# Sequence variants of a minibinder against aspartate racemase

The surface of aspartate racemase covered by this 70-residue minibinder comprised an exposed β-strand and the helices beside it. The binder's fourth strand paired with the target strand, while its first helix lay against the helical part of the site.

Target sequence: MIGILGGMGTQAGLDFCNKLAMLNRGKSDQEYPLFMLYNKSNIPGRPESIGVQTKSLSTIPRNSKNTKKYNRVLKSLLDGCKSLEKSGCKFIVIPCNTAHYWYEDLRKKIKIPIINMPKEVFIQTKKSCKKNSKIGLLATEGTLKTEIYDKIFKKDYVLIKPLSNLQTSSVNKTIKHVKMGNIKLAEKTIKPAIKYLIKQKCKKIILGCTEIPIAIFAYKSLQNAKVSKLYLDPNLILANSCMAKYKK

Starting binder sequence: MLRFEFRIRRRDGERPRFVLTFDPRTRIWRLTIEGIDPRGRTPFLIIFETDDFRQLLRDFLRFYRMFILN

The predicted pose of the binder on its target:
């Protein structure tokens, strides 16, 4: 059984489940993957918890409040992962980019595998992009501050992010519109950031917030997400990785 | 402990089972959704857990739009 830790936000976890189901449409019931979604919508806000990295015990935190916020999120994520483990899940996925800031601490405490979504995106990028290619990244400011994609990609690729004004006026507003259910407005609002990354000659664009594919494809175009040459959709990539691991 | 159980018939013949609970000690709302195919297997299990009933309702409505209406 595939364990899915959701609630970060709820729409992102349900989007992942829908993509997993769509990859299996038309298959026999015996081939359909069994999954459990545990949707914990009370996990503390990830953007407010990002500040001081706890890389080692020898590192003195600059702000003890930020260390407490980090640990509050970690405890809640661990509780969710342990519940999935106790339920007999064979492995865990977390359809939230920012939550992977806690990945290494989670992996140390959870006995079953946790798939590293940013790493799976990197593996997929290598299949189609030469070394030193420009790769666009659209994400929340919180995800950008975590450097979860930067740390993985930096040896092989050049990550290109929107200019600060486009981050605010295009990316951040799009995410807000999706969360409020204004999908048509979100679709229009994301276009300036995408146009900028295309002008920068990005070979691929990582959709590093689960709300962004929703804006780009407006739910109606989920089939087109499978065939897009430009976009790296982490939830879709994660769903494919889940199928490969589940079949093993 | 409050507990309500119901089912909704989908267009494809699936009859997901819904169990809503509230534990007054923890103040946790839980909505458990179990999908059952016509052969009695459970293809999925979805659990919404929160201490905020309005959040639970929003989460359920998102699920309903994606998996029941579509």
């Amino acid at each position: 059984m595939i364990g899915i830790l959701g609630g970060m936000g709820t729409q992102a976890g349900l989007d992942f489940c829908n993509k997993l189901a769509m990859l299996n449409r038309g298959k026999s019931d015996q081939e359909y993957p069994l999954f459990m979604l545990y949707n914990k919508s009370n996990i503390p806000g990830r953007p407010e918890s990002i500040g001081v990295q706890t890389k080692s015990l020898s590192t003195i935190p600059r702000n003890s409040k930020n260390t407490k916020k980090y640990n509050r999120v970690l405890k809640s994520l661990l509780d969710g992962c342990k519940s999935l483990e106790k339920s007999g899940c064979k492995f865990i996925v977390i359809p939230c980019n920012t939550a992977h800031y806690w990945y290494e601490d989670l992996r140390k405490k959870i006995k079953i595998p946790i798939i590293n979504m940013p790493k799976e995106v990197f593996i997929q990028t290598k299949k189609s992009c030469k070394k030193n290619s420009k790769i666009g990244l659209l994400a929340t400011e919180g995800t950008l501050k975590t450097e979860i994609y930067d740390k993985i990609f930096k040896k092989d690729y050049v990550l290109i992010k929107p200019l600060s004004n486009l981050q605010t006026s295009s990316v951040n507003k799009t995410i807000k519109h999706v969360k409020m259910g204004n999908i048509k407005l979100a679709e229009k609002t994301i276009k300036p950031a995408i146009k900028y990354l295309i002008k920068q000659k990005c070979k691929k664009i990582i959709l590093g917030c689960t709300e962004i594919p929703i804006a780009i494809f407006a739910y109606k175009s989920l089939q087109n997400a499978k065939v897009s040459k430009l976009y790296l959709d982490p939830n879709l990539i994660l769903a494919n990785s889940c199928m490969a691991k589940y079949k093993k | 402990m409050l507990r309500f159980e119901f089912r909704i018939r989908r267009r494809d013949g699936e009859r997901p089972r819904f169990v809503l609970t509230f534990d007054p000690r923890t103040r946790i709302w839980r909505l458990t959704i179990e999908g059952i195919d016509p052969r009695g297997r459970t293809p999925f299990l979805i659990i919404f857990e929160t201490d905020d009933f309005r959040q639970l309702l929003r989460d359920f409505l998102r699920f309903y739009r994606m998996f029941i209406l579509n």

All structures were computed, and each change was judged from the predicted quality of the interface rather than by measurement. Every variant was built on the incumbent, the best design up to that point.

## D59S and F63V

In the binder's helix, Asp59 hydrogen-bonded to target Thr10, Asn39 and Ser41, and Phe63 rested against target Leu14. Shortening both was predicted to diminish binding sharply. No reliable complex emerged, perhaps because polar anchoring and hydrophobic cover were reduced together.

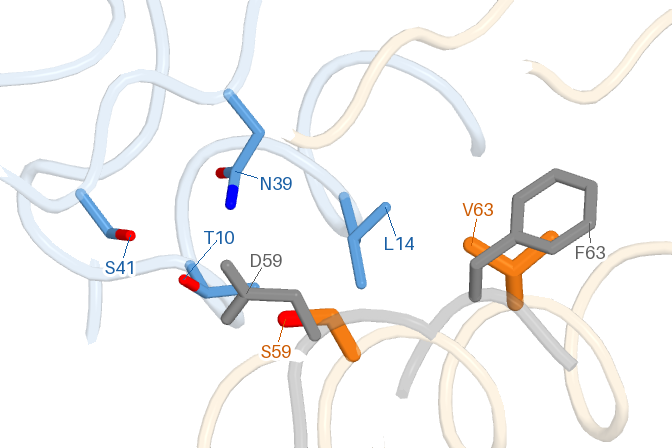
D59S and F63V beside target Thr10, Leu14, Asn39 and Ser41, with old side chains gray, new ones orange and target residues blue. Only one of the repeated predictions is pictured each time, with dashes for its possible hydrogen bonds; the text goes by what most predictions agree on, which may be fewer bonds.

## R41Q and F67Y

Binder loop residue Arg41 had no consistent partner, whereas helical Phe67 touched target Leu14, Cys17 and Asn18. Predicted binding fell steeply with these mutations, leaving the binder's placement uncertain. The added hydroxyl may have been hard to accommodate, although its effect was not isolated.

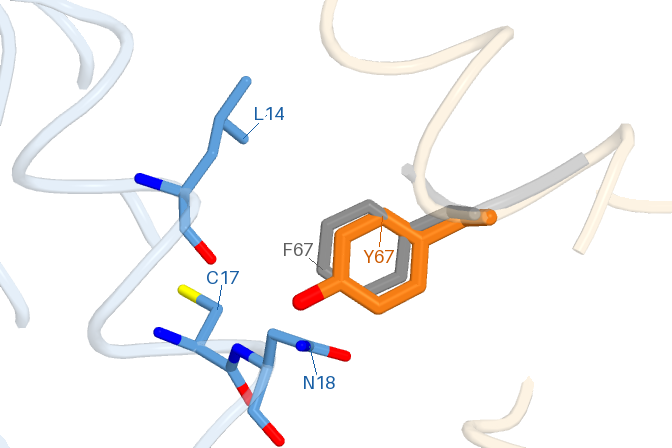
F67Y superimposed on the earlier pose, with target Leu14, Cys17 and Asn18.

## P43V and D59N

Binder Pro43 grazed target Pro33, Leu34 and Phe35, while Asp59 linked target Thr10, Asn39 and Ser41. This variant was predicted to diminish binding greatly and yielded no dependable pose. Both replacements of Asp59 removed its charge, suggesting a preference for carboxylate, but neither was made alone.

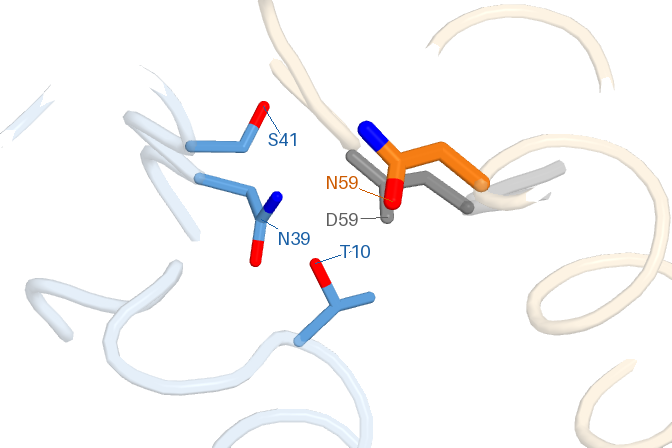
D59N overlaid on the earlier pose, with target Thr10, Asn39 and Ser41.

## E49F, R62V and F63L

Binder Glu49, on the pairing strand, hydrogen-bonded to target Tyr38 and formed a salt bridge with target Lys40. Binder Arg62 and Phe63 touched target Thr10 and Leu14, respectively. Replacing all three greatly diminished predicted binding. The pose was unresolved, but phenylalanine's inability to reproduce glutamate's polar interactions plausibly contributed.

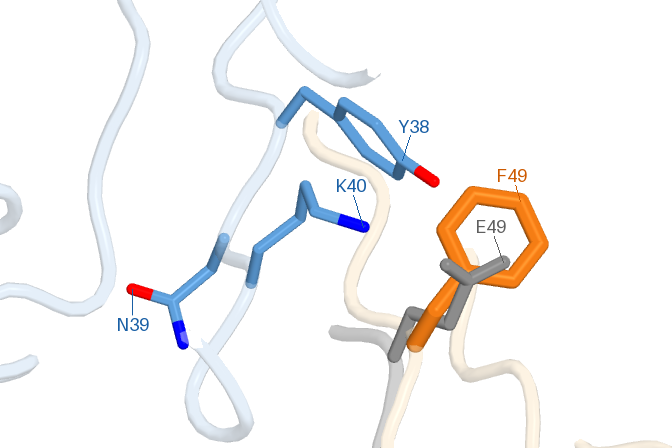
E49F placed on the earlier pose, near target Tyr38, Asn39 and Lys40.

## P43R and F67R

Arginine replaced both binder Pro43, which skimmed target residues 33–35, and Phe67, which met target Leu14, Cys17 and Asn18. The pair was predicted to boost binding, and this variant became the incumbent. Arg43 only brushed target residues 32–35, and Arg67 held no steady contact, so the contacts did not explain the gain.

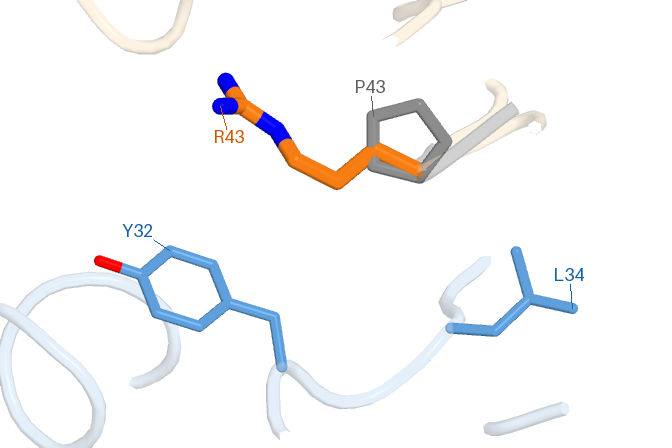
P43R beside target Tyr32 and Leu34.

## F6R and L45K

Phe6, in the binder's first strand, had no regular target contact. Binder Leu45 made backbone hydrogen bonds with target Phe35 and Leu37 and lay against Met36. Modelled binding was severely diminished by the two mutations. Lys45 kept those contacts and binder Glu49 gained a hydrogen bond to target Ser41, but the binder's helix lost contacts with Thr10 and Ser41. Charge at two hydrophobic positions may have disturbed the fold or the interface.

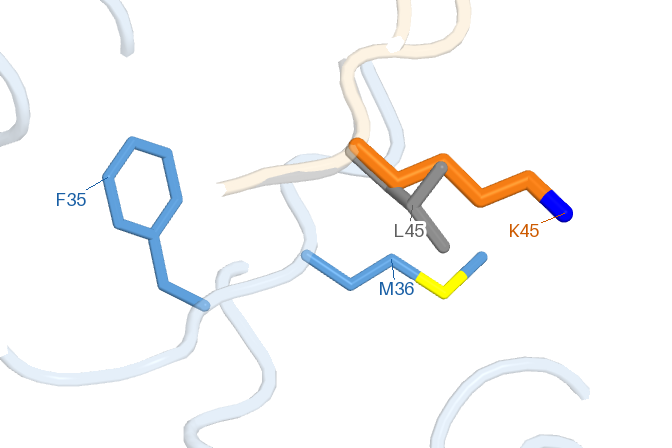
L45K beside target Phe35 and Met36.

## L45F and N70S

Binder Leu45, adjoining target Met36, became aromatic, and terminal Asn70, which had no stable partner, became serine. The combination was predicted to diminish binding substantially. No trustworthy arrangement was obtained; the ring may have been too bulky beside the paired strands.

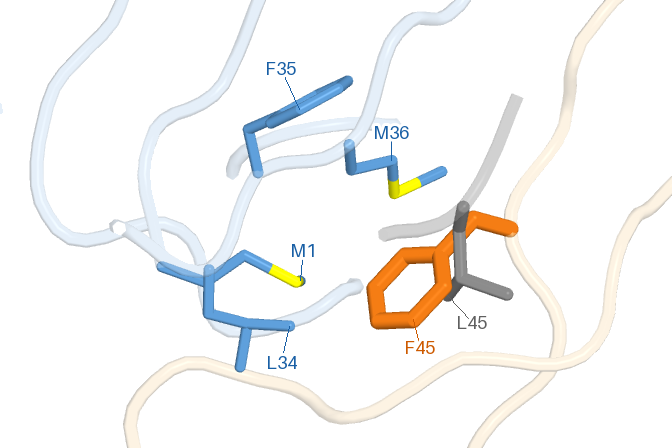
L45F superimposed on the earlier pose, with target Met1, Leu34, Phe35 and Met36.

## R43P, L45I and R67F

Binder Arg43, loosely touching target residues 32–35, and the unengaged Arg67 reverted to their starting identities, while Leu45, against target Met36, became isoleucine. These mutations were predicted to boost binding, and all were carried forward.

Pro43 now contacted target Tyr32, Pro33 and Leu34 and made a backbone hydrogen bond with Phe35, while Phe67 met target Cys17 and Asn18. Binder Asp37, Arg39 and Arg41 gained contacts with target Ala21, Asn18 and Tyr32, respectively. Because this variant differed from the start only by L45I, its advantage over the start belonged to isoleucine. Ile45 kept leucine's contacts, so its β-branched shape, which favors strands, probably helped by steadying the pairing.

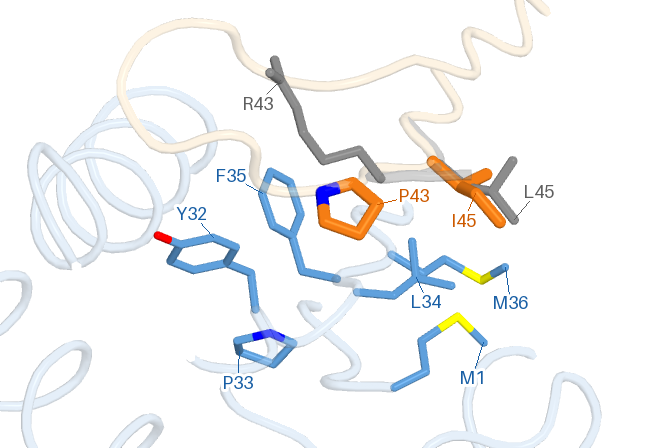
L45I and R43P with target Met1 and Tyr32 through Met36.

## E49W, Q55F and M66Q

Binder Glu49 hydrogen-bonded to target Tyr38, Asn39 and Ser41. In the binder's helix, Gln55 lightly touched target Thr10 and Ser41, and Met66 covered target Leu14, Asp15 and Asn18. A large loss of binding was predicted for the triple mutation, with no well-defined complex. Crowding by the new rings or weaker hydrophobic packing at position 66 could have been responsible.

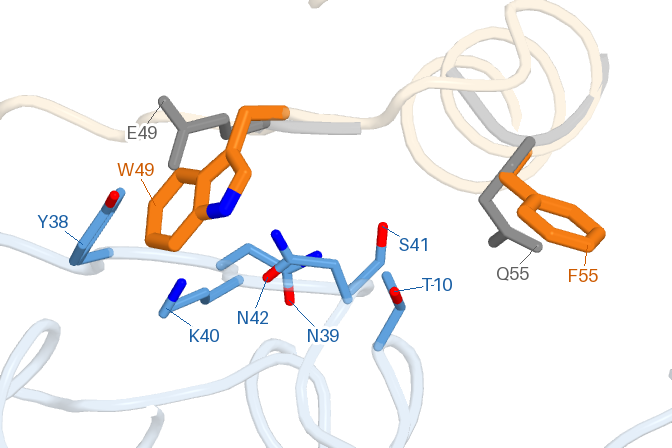
E49W and Q55F overlaid on the earlier pose, with target Thr10 and Tyr38 through Asn42.

## R41Q and P43S

Binder Arg41 leaned on target Tyr32, and Pro43 engaged target residues 32–35. Their replacement was predicted to diminish binding. Gln41 had no lasting contact, Ser43 lacked the backbone bond to target Phe35, and neighboring binder residues lost contacts with target Asn18 and Ala21. A more flexible entry into the strand may have loosened this region.

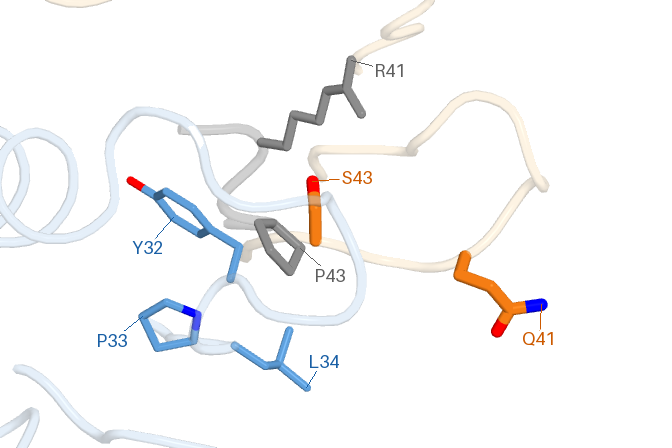
P43S and R41Q near target Tyr32, Pro33 and Leu34.

## I47T and Q55H

Binder Ile47 paired through its backbone with target Leu37 and Asn39 and pressed against Tyr38, while Gln55 lay at the fringe of target Thr10 and Ser41. Together the mutations strongly diminished computed binding, and the binder could not be placed reliably. Threonine preserves β-branching, so lost hydrophobic surface was a possible cause, though His55 may have contributed.

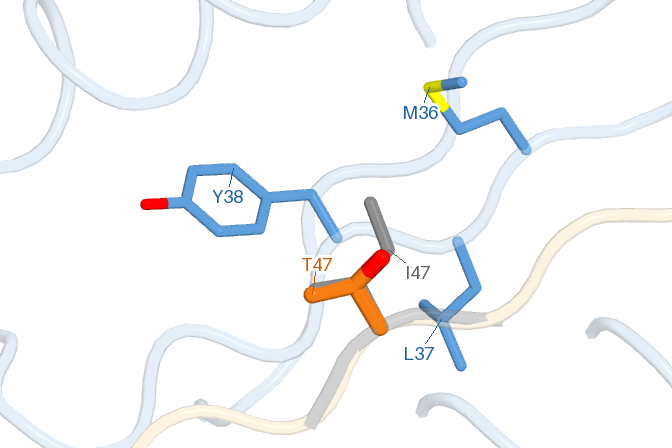
I47T placed on the earlier pose, with target Met36, Leu37 and Tyr38.

## I45L and E49W

Binder Ile45, against target Met36, returned to leucine, and Glu49, bonded to target Tyr38, became tryptophan. This pairing was predicted to diminish binding markedly and gave no credible pose. It gave up the favored isoleucine, and it also fitted the poor showing of the other variants with an aromatic residue at position 49.

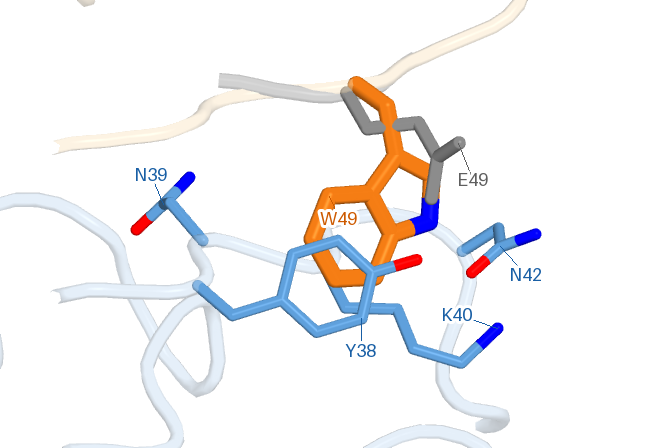
E49W superimposed on the earlier pose, with target Tyr38, Asn39, Lys40 and Asn42.

## T42Y and P43N

Binder Thr42 touched target Ala21 and Phe35 and hydrogen-bonded to Asn24, while Pro43 lay along target residues 32–35. Predicted binding diminished when both were replaced. Tyr42 contacted target Tyr32 instead, and Asn43 retained only target Leu34. The smaller threonine probably fitted better between the target's helix and strand.

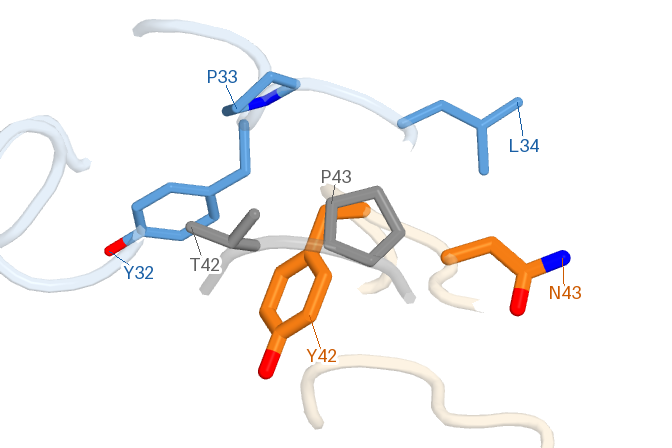
T42Y and P43N near target Tyr32, Pro33 and Leu34, with the old binder overlaid on the new pose.

## T50Q and R62L

Binder strand residue Thr50 hydrogen-bonded to target Ser41, and helical Arg62 touched target Gln11 and bonded to the backbone of Lys179. The two mutations were predicted to boost binding, and both entered the incumbent. Gln50 kept the bond to Ser41 and Leu62 settled against target Thr10, although binder residues 42, 43 and 49 shed some contacts. Leucine may have suited the methyl group of Thr10, but neither mutation could be credited separately.

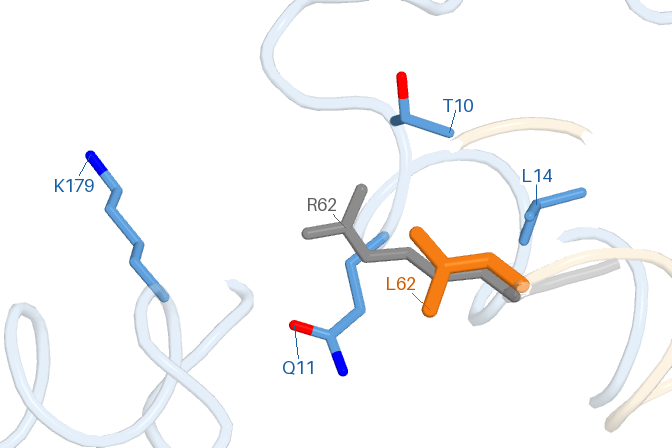
R62L with target Thr10, Gln11, Leu14 and Lys179.

## P43M and F67N

Binder Pro43 contacted target Pro33, Leu34 and Phe35, and Phe67 lay against target Cys17 and Asn18. Mutating both was predicted to diminish binding. The binder shifted: Met43 met target Tyr32, Asn67 found no steady partner, and binder Arg39 lost its hold on the target helix. Proline's rigidity and phenylalanine's packing may have helped maintain the earlier orientation.

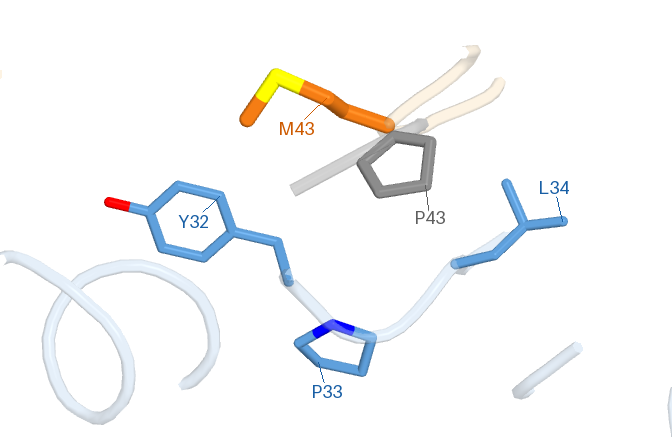
P43M beside target Tyr32, Pro33 and Leu34.

## The design carrying L45I, T50Q and R62L

The best design overall carried these three mutations and was predicted to bind far better than the start, with a confidently modelled interface.

Final binder sequence: MLRFEFRIRRRDGERPRFVLTFDPRTRIWRLTIEGIDPRGRTPFIIIFEQDDFRQLLRDFLLFYRMFILN

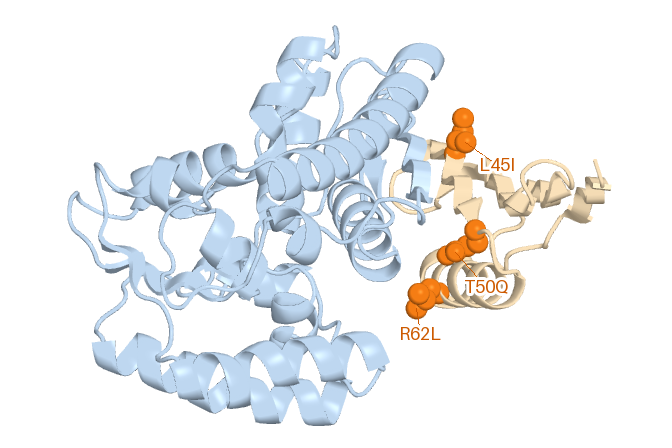
The final complex, with the target pale blue, the binder pale orange and side chains differing from the start shown as orange spheres.

The predictions favored a binder strand paired with target Phe35, Leu37 and Asn39, with hydrophobic side chains at binder positions 44–48. Isoleucine at 45, against target Met36, was the best-supported preference; the others rested on combined mutations. At one end of the strand, compact Thr42 and rigid Pro43 engaged target Asn24 and residues 33–35. At the other, polar Glu49 and Gln50 bonded to target Tyr38 and Ser41.

In the binder's helix, the favored arrangement placed Asp59 and Leu62 at target Thr10, retained Phe63, and set hydrophobic Met66 and Phe67 over target Leu14, Cys17 and Asn18. Pro43 and Phe67 were not indispensable, since arginine at both improved predicted binding in the Leu45 background. The predictions disfavored variants with aromatic residues at binder position 49, lysine or phenylalanine at 45, threonine at 47, smaller side chains at 63, or no carboxylate at 59.